# Mutating an antibody Fv against a HicB family antitoxin

The target was the toxin-antitoxin system HicB family antitoxin from a Pyrinomonadaceae bacterium.

Target sequence: MNAAQYTYEAMWSEEERTFIARVTEFPSLAARGDSRGSSLRSLRRVVDAVVKDLAKSGEEIPEPSNGNKRGKK

Starting Fv, numbered sequentially along each chain: VH: QVQLQQSGAEVKKPGESLKISCEASGYSSTAFFIGWVRQMPGKGLEWMGIIFLANGETRYSPPFQGQVTITADRSITTAYLEWSSLKASDTAMYYCARLGLSASRIGYDPWGQGTLVTVSS VL: DIQMTQSPDSLAVSLGERATINCESSQTLFHSGTGKNYLAWYQQKPGQPPKLLISWASTRASGVPDRFSGSGSGTSFTLTISSLQAEDVAVYYCQQLLEAPFTFGQGTRLEIK

Predicted starting complex, target first:
């Protein structure tokens, strides 16, 4: 599984005064950044590390959301 | 197997500082999440916060934000919980636990053995 | 923040009989993107750290006896022990893992009647 195939989004949080990125396949994960792009890059690094560890341990890895081919956009 | 070893019990006075540890062993990992959980005497479990060991990013439950500091030392795969000025109300058992995130599993597993912190005048 | 409420606070059940513990969240724990409920159950025996029993509301963790089962979806969840054993005396906790802070229920103390 490649973390780039997951569905990411980032939104400004007025409460935290920062961008917060989230990923559909791991809703418990989030990352922050001073821009939309930096928050997304930070989250991708976290998700890639999680997926790498799951693969190494032989645990199941969440499949990408299958209805909306995320990488098309 | 992954194991979490916590530092030993502490007896402290109000106003003193304290840093307790949670060392992970038995694995090689690039992503490792450690949560801290408080259990006051006779009470339930309270989620305090979590740290991602690889980059030090933290999240706190609101009651603990600004009251404790969660840090990590990646070179020894260790997370820390720190108070700058203990209060008697900080008397509790403190657990660390690893957050598991997979397609088949979610939850804290394993848990450390706990660190009893007693703060008394 | 998501509040977690368990019921009852305590219960006593005879050996071999069924125990039922309920957990309710203040908002849904079902995530449409993953199709999963972000709820775990834990067992804490006296003098021990908690132990993961159930992931994803209904999936037993490795080594957990078949008499433990979890059910429910959305905001309402149940832990069932189908035939109570003496070693099941413990406090049981639910926890939501959908979004931080990852709150616990207040706990349910289970005793032998």
């Amino acid at each position: 599984m490649n973390a780039a195939q997951y569905t990411y989004e980032a939104m400004w949080s007025e409460e935290e005064r920062t961008f917060i990125a989230r990923v559909t396949e791991f809703p418990s994960l989030a990352a922050r950044g001073d821009s939309r792009g930096s928050s997304l890059r930070s989250l991708r690094r976290v998700v890639d590390a999680v997926v790498k560890d799951l693969a190494k341990s032989g645990e199941e890895i969440p499949e990408p959301s299958n209805g909306n081919k995320r990488g098309k956009k | 197997q992954v194991q979490l070893q916590q530092s030993g019990a502490e007896v402290k006075k109000p106003g003193e500082s304290l840093k307790i540890s949670c060392e992970a062993s038995g694995y090689s990992s690039t992503a490792f999440f450690i949560g801290w959980v408080r259990q006051m005497p006779g009470k339930g479990l309270e989620w305090m916060g979590i740290i991602f060991l690889a980059n030090g990013e933290t999240r706190y439950s609101p009651p603990f934000q600004g009251q404790v500091t969660i840090t990590a030392d990646r070179s020894i795969t260790t997370a820390y919980l720190e108070w700058s000025s203990l209060k008697a109300s900080d008397t509790a058992m403190y657990y660390c636990a690893r957050l598991g995130l997979s397609a088949s599993r979610i939850g804290y597993d394993p848990w450390g053995q706990g660190t009893l912190v007693t703060v008394s005048s | 923040d998501i509040q977690m409420t368990q019921s009852p606070d305590s219960l006593a059940v005879s050996l071999g009989e069924r125990a039922t513990i309920n957990c309710e969240s203040s908002q849904t724990l079902f995530h449409s993107g993953t199709g999963k409920n972000y709820l775990a159950w834990y067992q804490q025996k006296p003098g021990q750290p908690p132990k993961l029993l159930i992931s994803w509301a209904s999936t037993r963790a490795s080594g957990v006896p078949d008499r433990f089962s979890g059910s429910g979806s959305g905001t309402s969840f149940t832990l069932t022990i189908s035939s109570l054993q003496a070693e099941d005396v413990a406090v049981y906790y639910c926890q939501q893992l959908l979004e931080a802070p990852f709150t616990f229920g207040q706990g349910t103390r289970l005793e032998i009647k």

All structures and binding outcomes described here were predicted by computation, not measured.

## 1. L:H31Y

The starting design served as the first reference (H: and L: mark its heavy and light chains, and target residues have no prefix). L:H31Y replaced a CDR-L1 histidine that lay against T24 and P27. In the complex, this was predicted to be an affinity-neutral change, and it was not kept. Tyrosine touched the same residues, suggesting that either ring could cover this patch. Elsewhere, H:Y27 reached D53 and H:F33 lost V50.

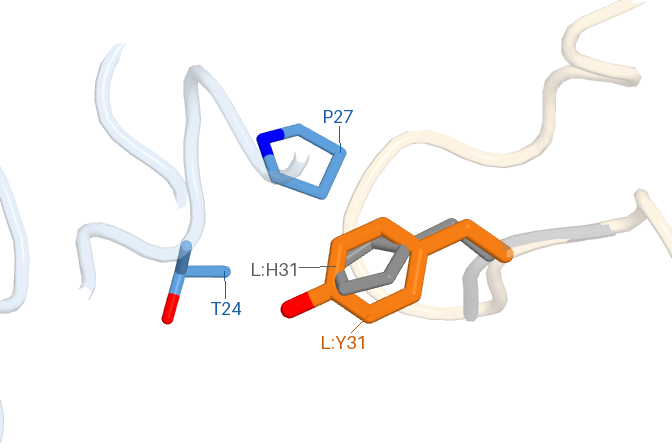
L:H31Y beside T24 and P27, with the old side chain gray, the new one orange and target residues blue. Here and below, any dashes link polar atoms that lie close in one sampled model; the text goes by what most predictions agree on, which may be fewer bonds.

## 2. H:A31K + H:F33M + H:L101M + L:F102N

H:A31 sat against A49, V50 and D53, while H:F33 touched L29 and V50, H:L101 touched F26 and L29, and L:F102 met S28. The variant's affinity was estimated to be lower than that of the reference. No reliable pose emerged. Losing two aromatic rings or crowding a lysine against the target helix could have been responsible.

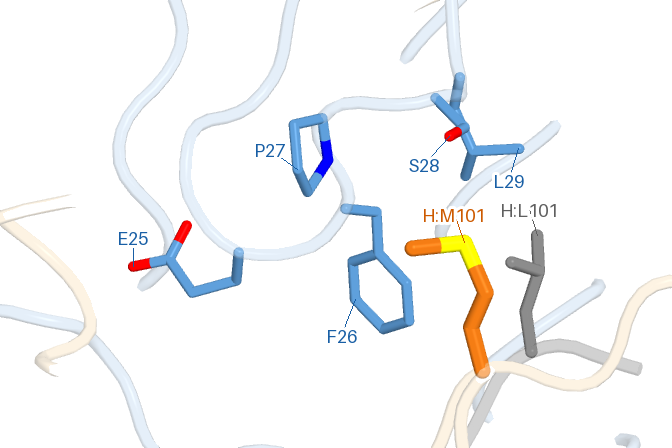
H:L101M with target residues E25 through L29.

## 3. H:S28Y + H:S102R + L:L98R

H:S28 grazed K56, H:S102 touched L54 and hydrogen-bonded to E59, and L:L98 rested on P27. The mutated interface was predicted to bind worse. Its geometry was uncertain, so nothing showed whether H:R102 could pair with the nearby glutamates. All three side chains grew, making crowding one possible cause.

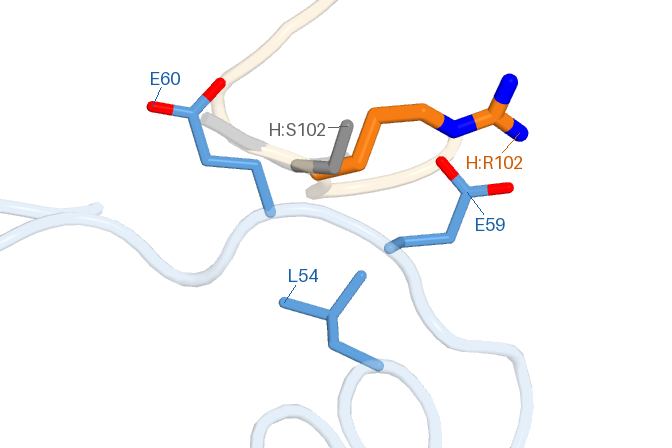
H:S102R near L54, E59 and E60.

## 4. H:S102T + L:T34A + L:L98I

These milder mutations altered H:S102 beside L54 and E59, L:T34 beside E25, and L:L98 beside P27. Together they were computed to be an affinity-reducing change. The complex could not be modelled with confidence. Threonine and isoleucine both branch next to the backbone, so even these conservative replacements may have disturbed the fit of the loops.

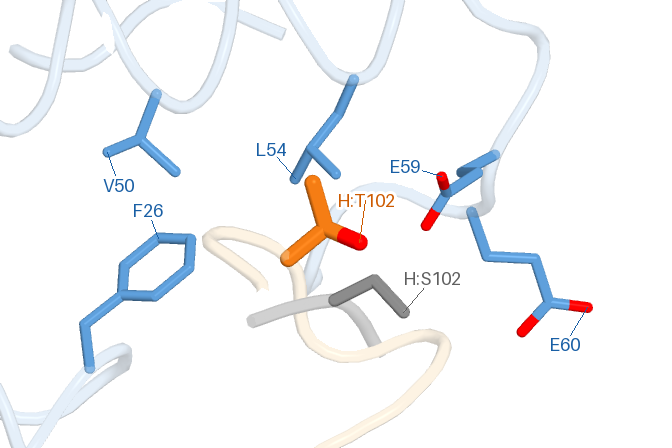
H:S102T laid onto the reference pose, with F26, V50, L54, E59 and E60.

## 5. H:A31L + L:Y38W + L:F102S

H:A31 faced the helix bearing A49, V50 and D53, while L:Y38 and L:F102 met the loop residues P27 and S28, respectively. Estimated affinity fell far below that of the reference. No dependable pose was found, and with both helix and loop contacts mutated, the loss could not be assigned to either.

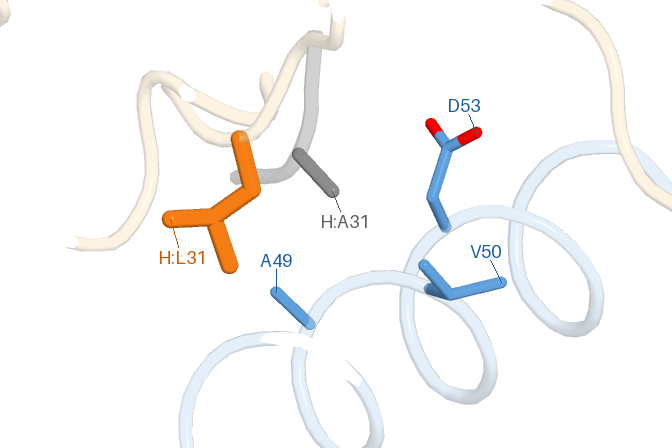
H:A31L beside A49, V50 and D53.

## 6. H:A31W

This mutation changed only the CDR-H1 alanine that touched A49, V50 and D53 and hydrogen-bonded to D53 through its backbone. The interface was predicted to bind far worse, and its arrangement remained unresolved. The likely reason was lack of room: a methyl group close against a helix is hard to replace with an indole. This also fitted the losses in the variants carrying lysine or leucine here.

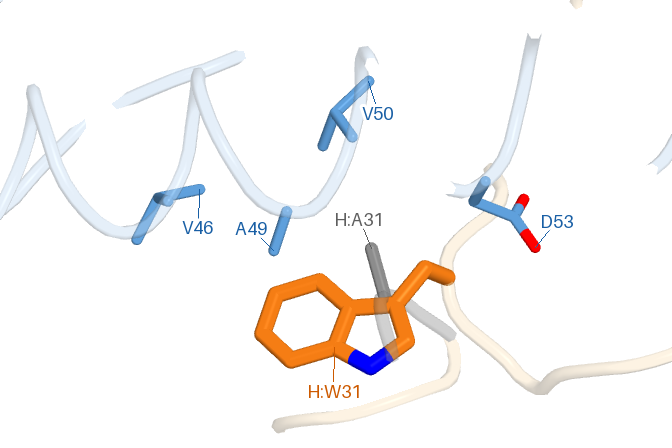
H:A31W with V46, A49, V50 and D53.

## 7. H:L101G

H:L101, in CDR-H3, lay against the hydrophobic F26 and L29. Its replacement by glycine was modelled as an affinity-reducing change. There was no trustworthy pose to inspect, but removing the side chain probably sacrificed nonpolar packing and may also have loosened the loop.

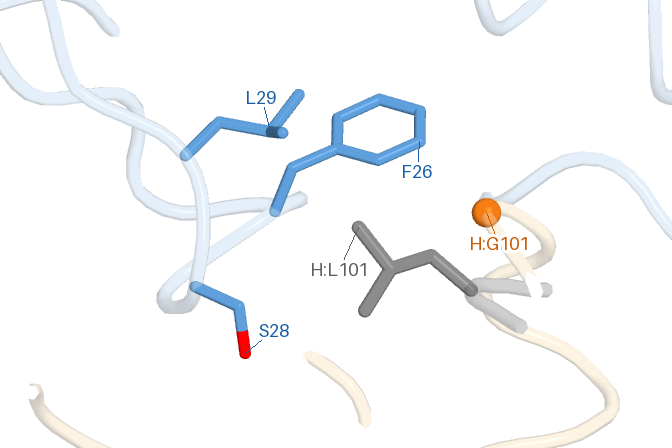
H:L101G near F26, S28 and L29.

## 8. H:S104R

Further along CDR-H3, H:S104 touched E60. The arginine variant's affinity was estimated to be close to that of the reference, which remained the starting design. H:R104 made no lasting contact with the target. A positive charge near acidic residues need not form a salt bridge, and this flexible side chain may have stayed in solvent.

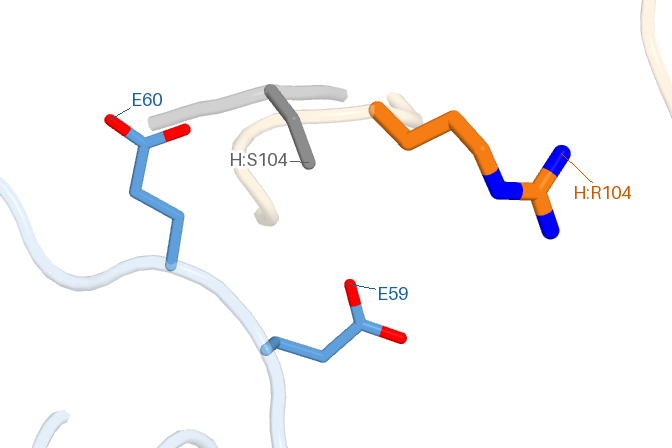
H:S104R with E59 and E60.

## 9. H:S29H + H:E57D + H:S102Y + L:H31Y

H:S29 hydrogen-bonded to D53, and H:E57 touched target A31 and formed a salt bridge with R32. H:S102 contacted L54 and E59, and L:H31 covered T24 and P27. The new interface was predicted to bind better, and this variant became the reference.

H:H29 now rested on D53, H:D57 hydrogen-bonded to S42, and H:Y102 lay against E59. L:Y31 kept its packing and added a hydrogen bond to the T24 backbone. Backbone hydrogen bonds also appeared from H:S104 to E59 and from L:L98 to S28, while L:T34 lost its packing against E25. The loops may have settled more closely onto the target, but no single mutation could be credited, and L:H31Y alone had been neutral.

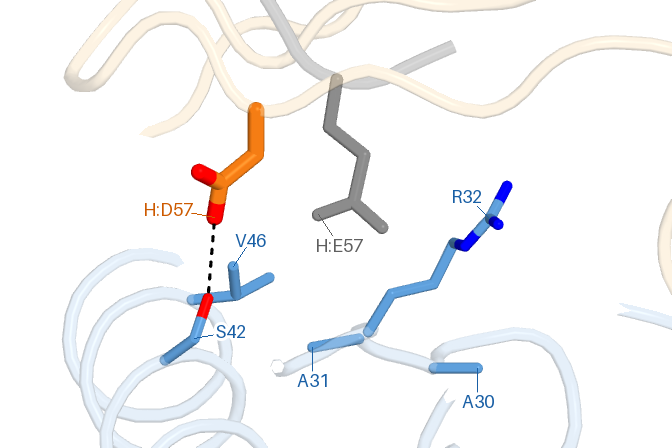
H:E57D with target A30, A31, R32, S42 and V46.

## 10. H:R59K + H:Y102W + L:F102I

H:R59 lay against R32, close to the like-charged R22. H:Y102 touched E59, and L:F102 touched S28. The combination was predicted to be a strongly affinity-reducing change, and it yielded no reliable pose. Each mutation preserved charge or broad hydrophobic character, which suggested that shape mattered at one or more of these sites.

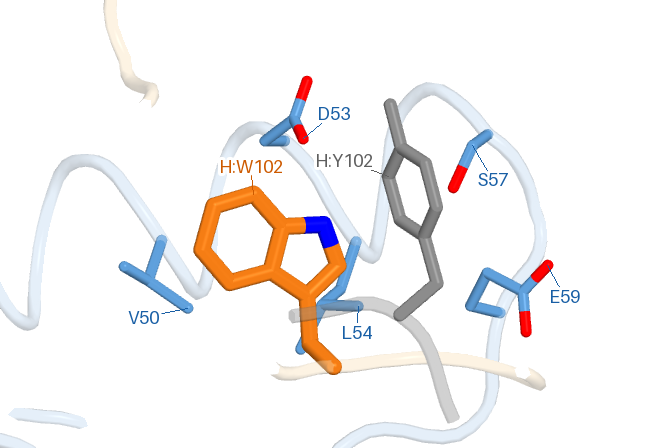
H:Y102W laid onto the reference pose, with V50, D53, L54, S57 and E59.

## 11. H:H29Q + H:R59G + H:L101F + L:L98R

H:H29 contacted D53, H:R59 contacted R32, and H:L101 contacted L29. L:L98 rested on P27, with its backbone bonded to S28. The variant's estimated affinity was far lower than the reference's, and its placement on the target was uncertain. As in variant 3, an arginine replaced a nonpolar partner of P27, though the other mutations could have mattered as much.

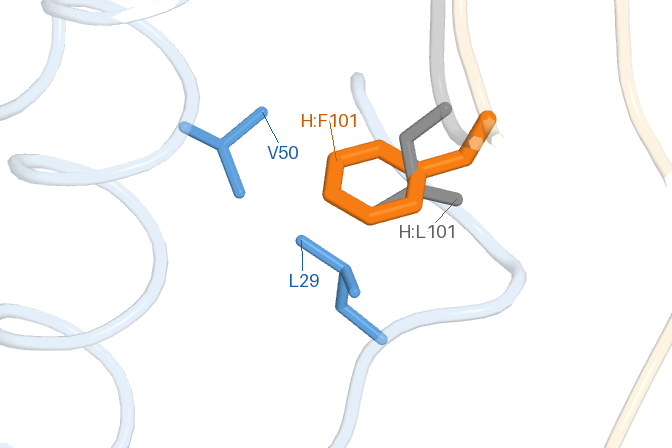
H:L101F superimposed on the reference pose, beside L29 and V50.

## 12. H:R59S + L:Y31D + L:Y38Q + L:F102A

H:R59 met R32, while the three light-chain aromatics together covered T24, P27 and S28. This interface was computed to bind far worse. New contacts could not be established. Stripping the rings from around the target loop plausibly removed much of the light chain's packing, although that effect was not separated from H:R59S.

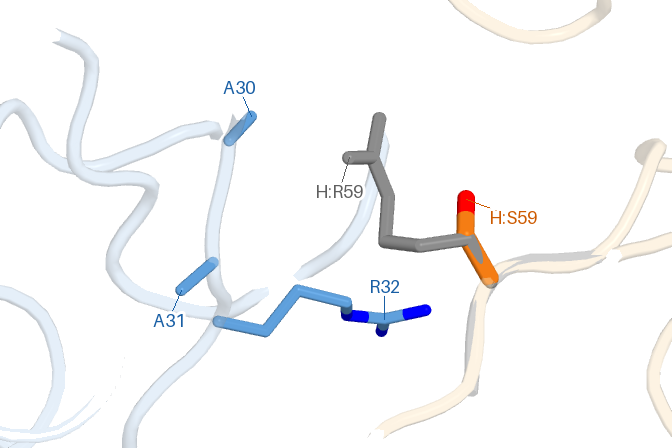
H:R59S laid onto the reference pose, with target A30, A31 and R32.

## 13. H:H29S + H:A54E + H:D57E

Two mutations restored starting residues, replacing H:H29, which touched D53, and H:D57, which hydrogen-bonded to S42. The third replaced H:A54, which had no stable target contact. The set was predicted to be an affinity-enhancing change and became the reference.

H:S29 regained its hydrogen bond to D53. H:E54 only brushed A49, and H:E57 only brushed S42, R45 and V46. Elsewhere, the H:S28 backbone bonded to K56, H:F52 reached V50 and H:Y102 reached F26, while H:A31 and H:F33 lost V50 and H:A103 lost its packing on E60. The gain may have come from the restored bond or this repacking, since the glutamates' faint contacts explained little.

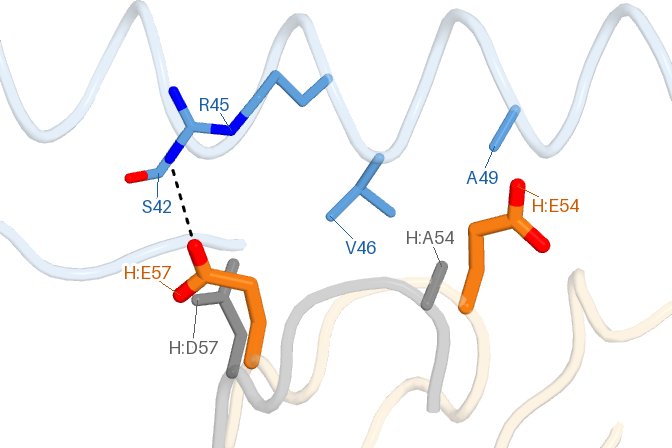
H:D57E and H:A54E with S42, R45, V46 and A49.

## 14. H:N55Y

H:N55, in CDR-H2, made only glancing contact with R45 and V46. The tyrosine variant's affinity was estimated to be higher than that of the reference, which it replaced. H:Y55 lay against R45, and H:E57 now packed against V46. As the only mutation, H:N55Y accounted for the gain, probably because its broad ring offered the long arginine side chain a surface that asparagine could not.

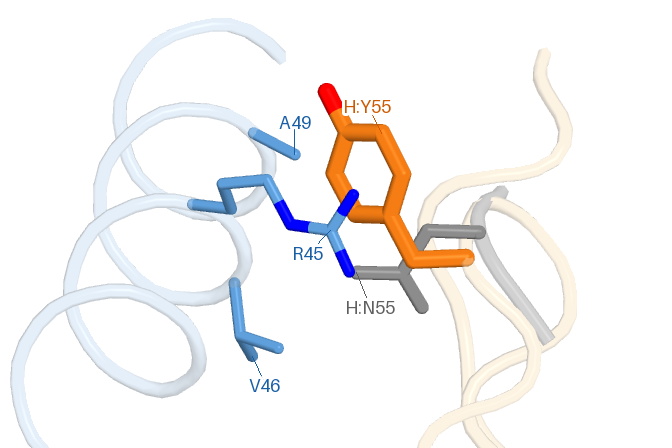
H:N55Y beside R45, V46 and A49.

## 15. H:Y55D + H:R59K + H:L101K

H:Y55 rested on R45, H:R59 touched R32 and formed a salt bridge with E16, and H:L101 contacted S28 and L29. The interface was predicted to bind far worse, with no convincing pose. Any attraction between aspartate and R45 was apparently outweighed, perhaps by loss of the ring or by the cost of placing a lysine against hydrophobic L29.

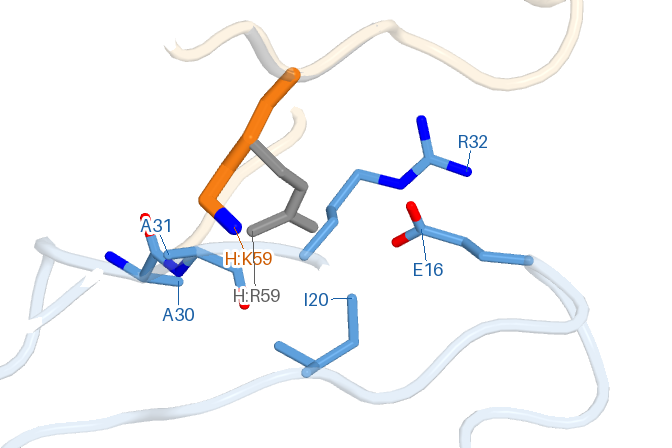
H:R59K overlaid on the reference pose, with target E16, I20, A30, A31 and R32.

## 16. H:F52Y + H:Y55R + H:Y102T

H:F52 covered V46, A49 and V50, H:Y55 met R45, and H:Y102 by now lay among F26, L29, V50 and L54. The change was computed to be strongly affinity-reducing, and the binding geometry was left in doubt. Each mutation offered a possible cause: a hydroxyl against a nonpolar helix face, a positive charge beside R45, or a small side chain in place of a well-surrounded ring.

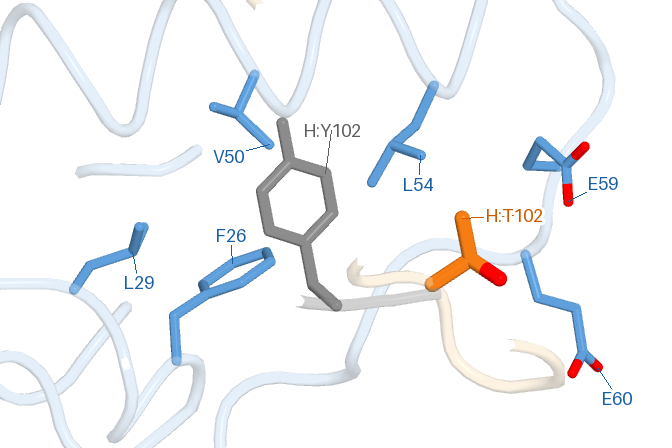
H:Y102T with F26, L29, V50, L54, E59 and E60.

## 17. H:E54S + H:R59T + L:T34D + L:Y38N

H:E54 grazed A49, and L:T34 grazed E25 and P27. H:R59 paired with E16 and touched R32, and L:Y38 rested on P27. Affinity was estimated to be far below that of the reference, which was retained.

H:T59 still touched R32 and hydrogen-bonded to it, but the E16 salt bridge was gone. L:N38 left P27 and merely brushed S28, L:D34 scarcely reached P27, and H:S54 made no persistent contact. The lost salt bridge and ring packing were the likeliest causes, though neither was tested alone.

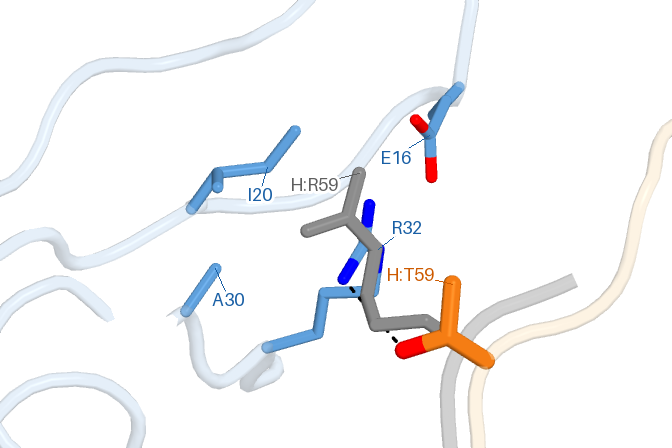
H:R59T with E16, I20, A30 and R32.

## The resulting design and what the target wants

Variant 14 was the best overall and was predicted to bind far better than the start, with a confidently modelled interface. It carried H:A54E + H:N55Y + H:S102Y + L:H31Y.

Final sequence: VH: QVQLQQSGAEVKKPGESLKISCEASGYSSTAFFIGWVRQMPGKGLEWMGIIFLEYGETRYSPPFQGQVTITADRSITTAYLEWSSLKASDTAMYYCARLGLYASRIGYDPWGQGTLVTVSS VL: DIQMTQSPDSLAVSLGERATINCESSQTLFYSGTGKNYLAWYQQKPGQPPKLLISWASTRASGVPDRFSGSGSGTSFTLTISSLQAEDVAVYYCQQLLEAPFTFGQGTRLEIK

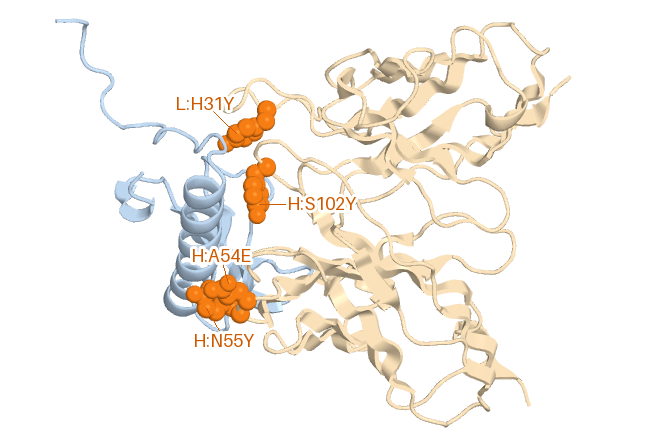
The final complex, with the target pale blue, the binder pale orange and side chains that differ from the start as orange spheres.

Along the target helix, the predictions favored small residues in CDR-H1 and aromatic ones in CDR-H2. H:S29 hydrogen-bonded to D53, H:A31 fitted against A49 and D53, H:F52 covered V46, A49 and V50, and H:Y55 lay on R45. The hydrophobic patch of F26, L29, V50 and L54 suited H:Y102, with H:L101 and H:F33 also meeting L29.

Around P27 and S28, the models favored rings and nonpolar side chains: L:Y31, L:Y38, L:L98 and L:F102, supported by backbone hydrogen bonds to S28. Polar contacts completed the interface, with H:R59 paired to E16, L:E99 paired to R22 and H:S104 hydrogen-bonded to E59.

The clearest predicted preferences came from single mutations: place tyrosine at H:55, avoid a bulky residue at H:31, and keep the leucine side chain at H:101. Every variant that replaced H:R59, L:Y38, L:L98 or L:F102 also fared worse, but always with other mutations present, so the predictions argued more tentatively for leaving these alone.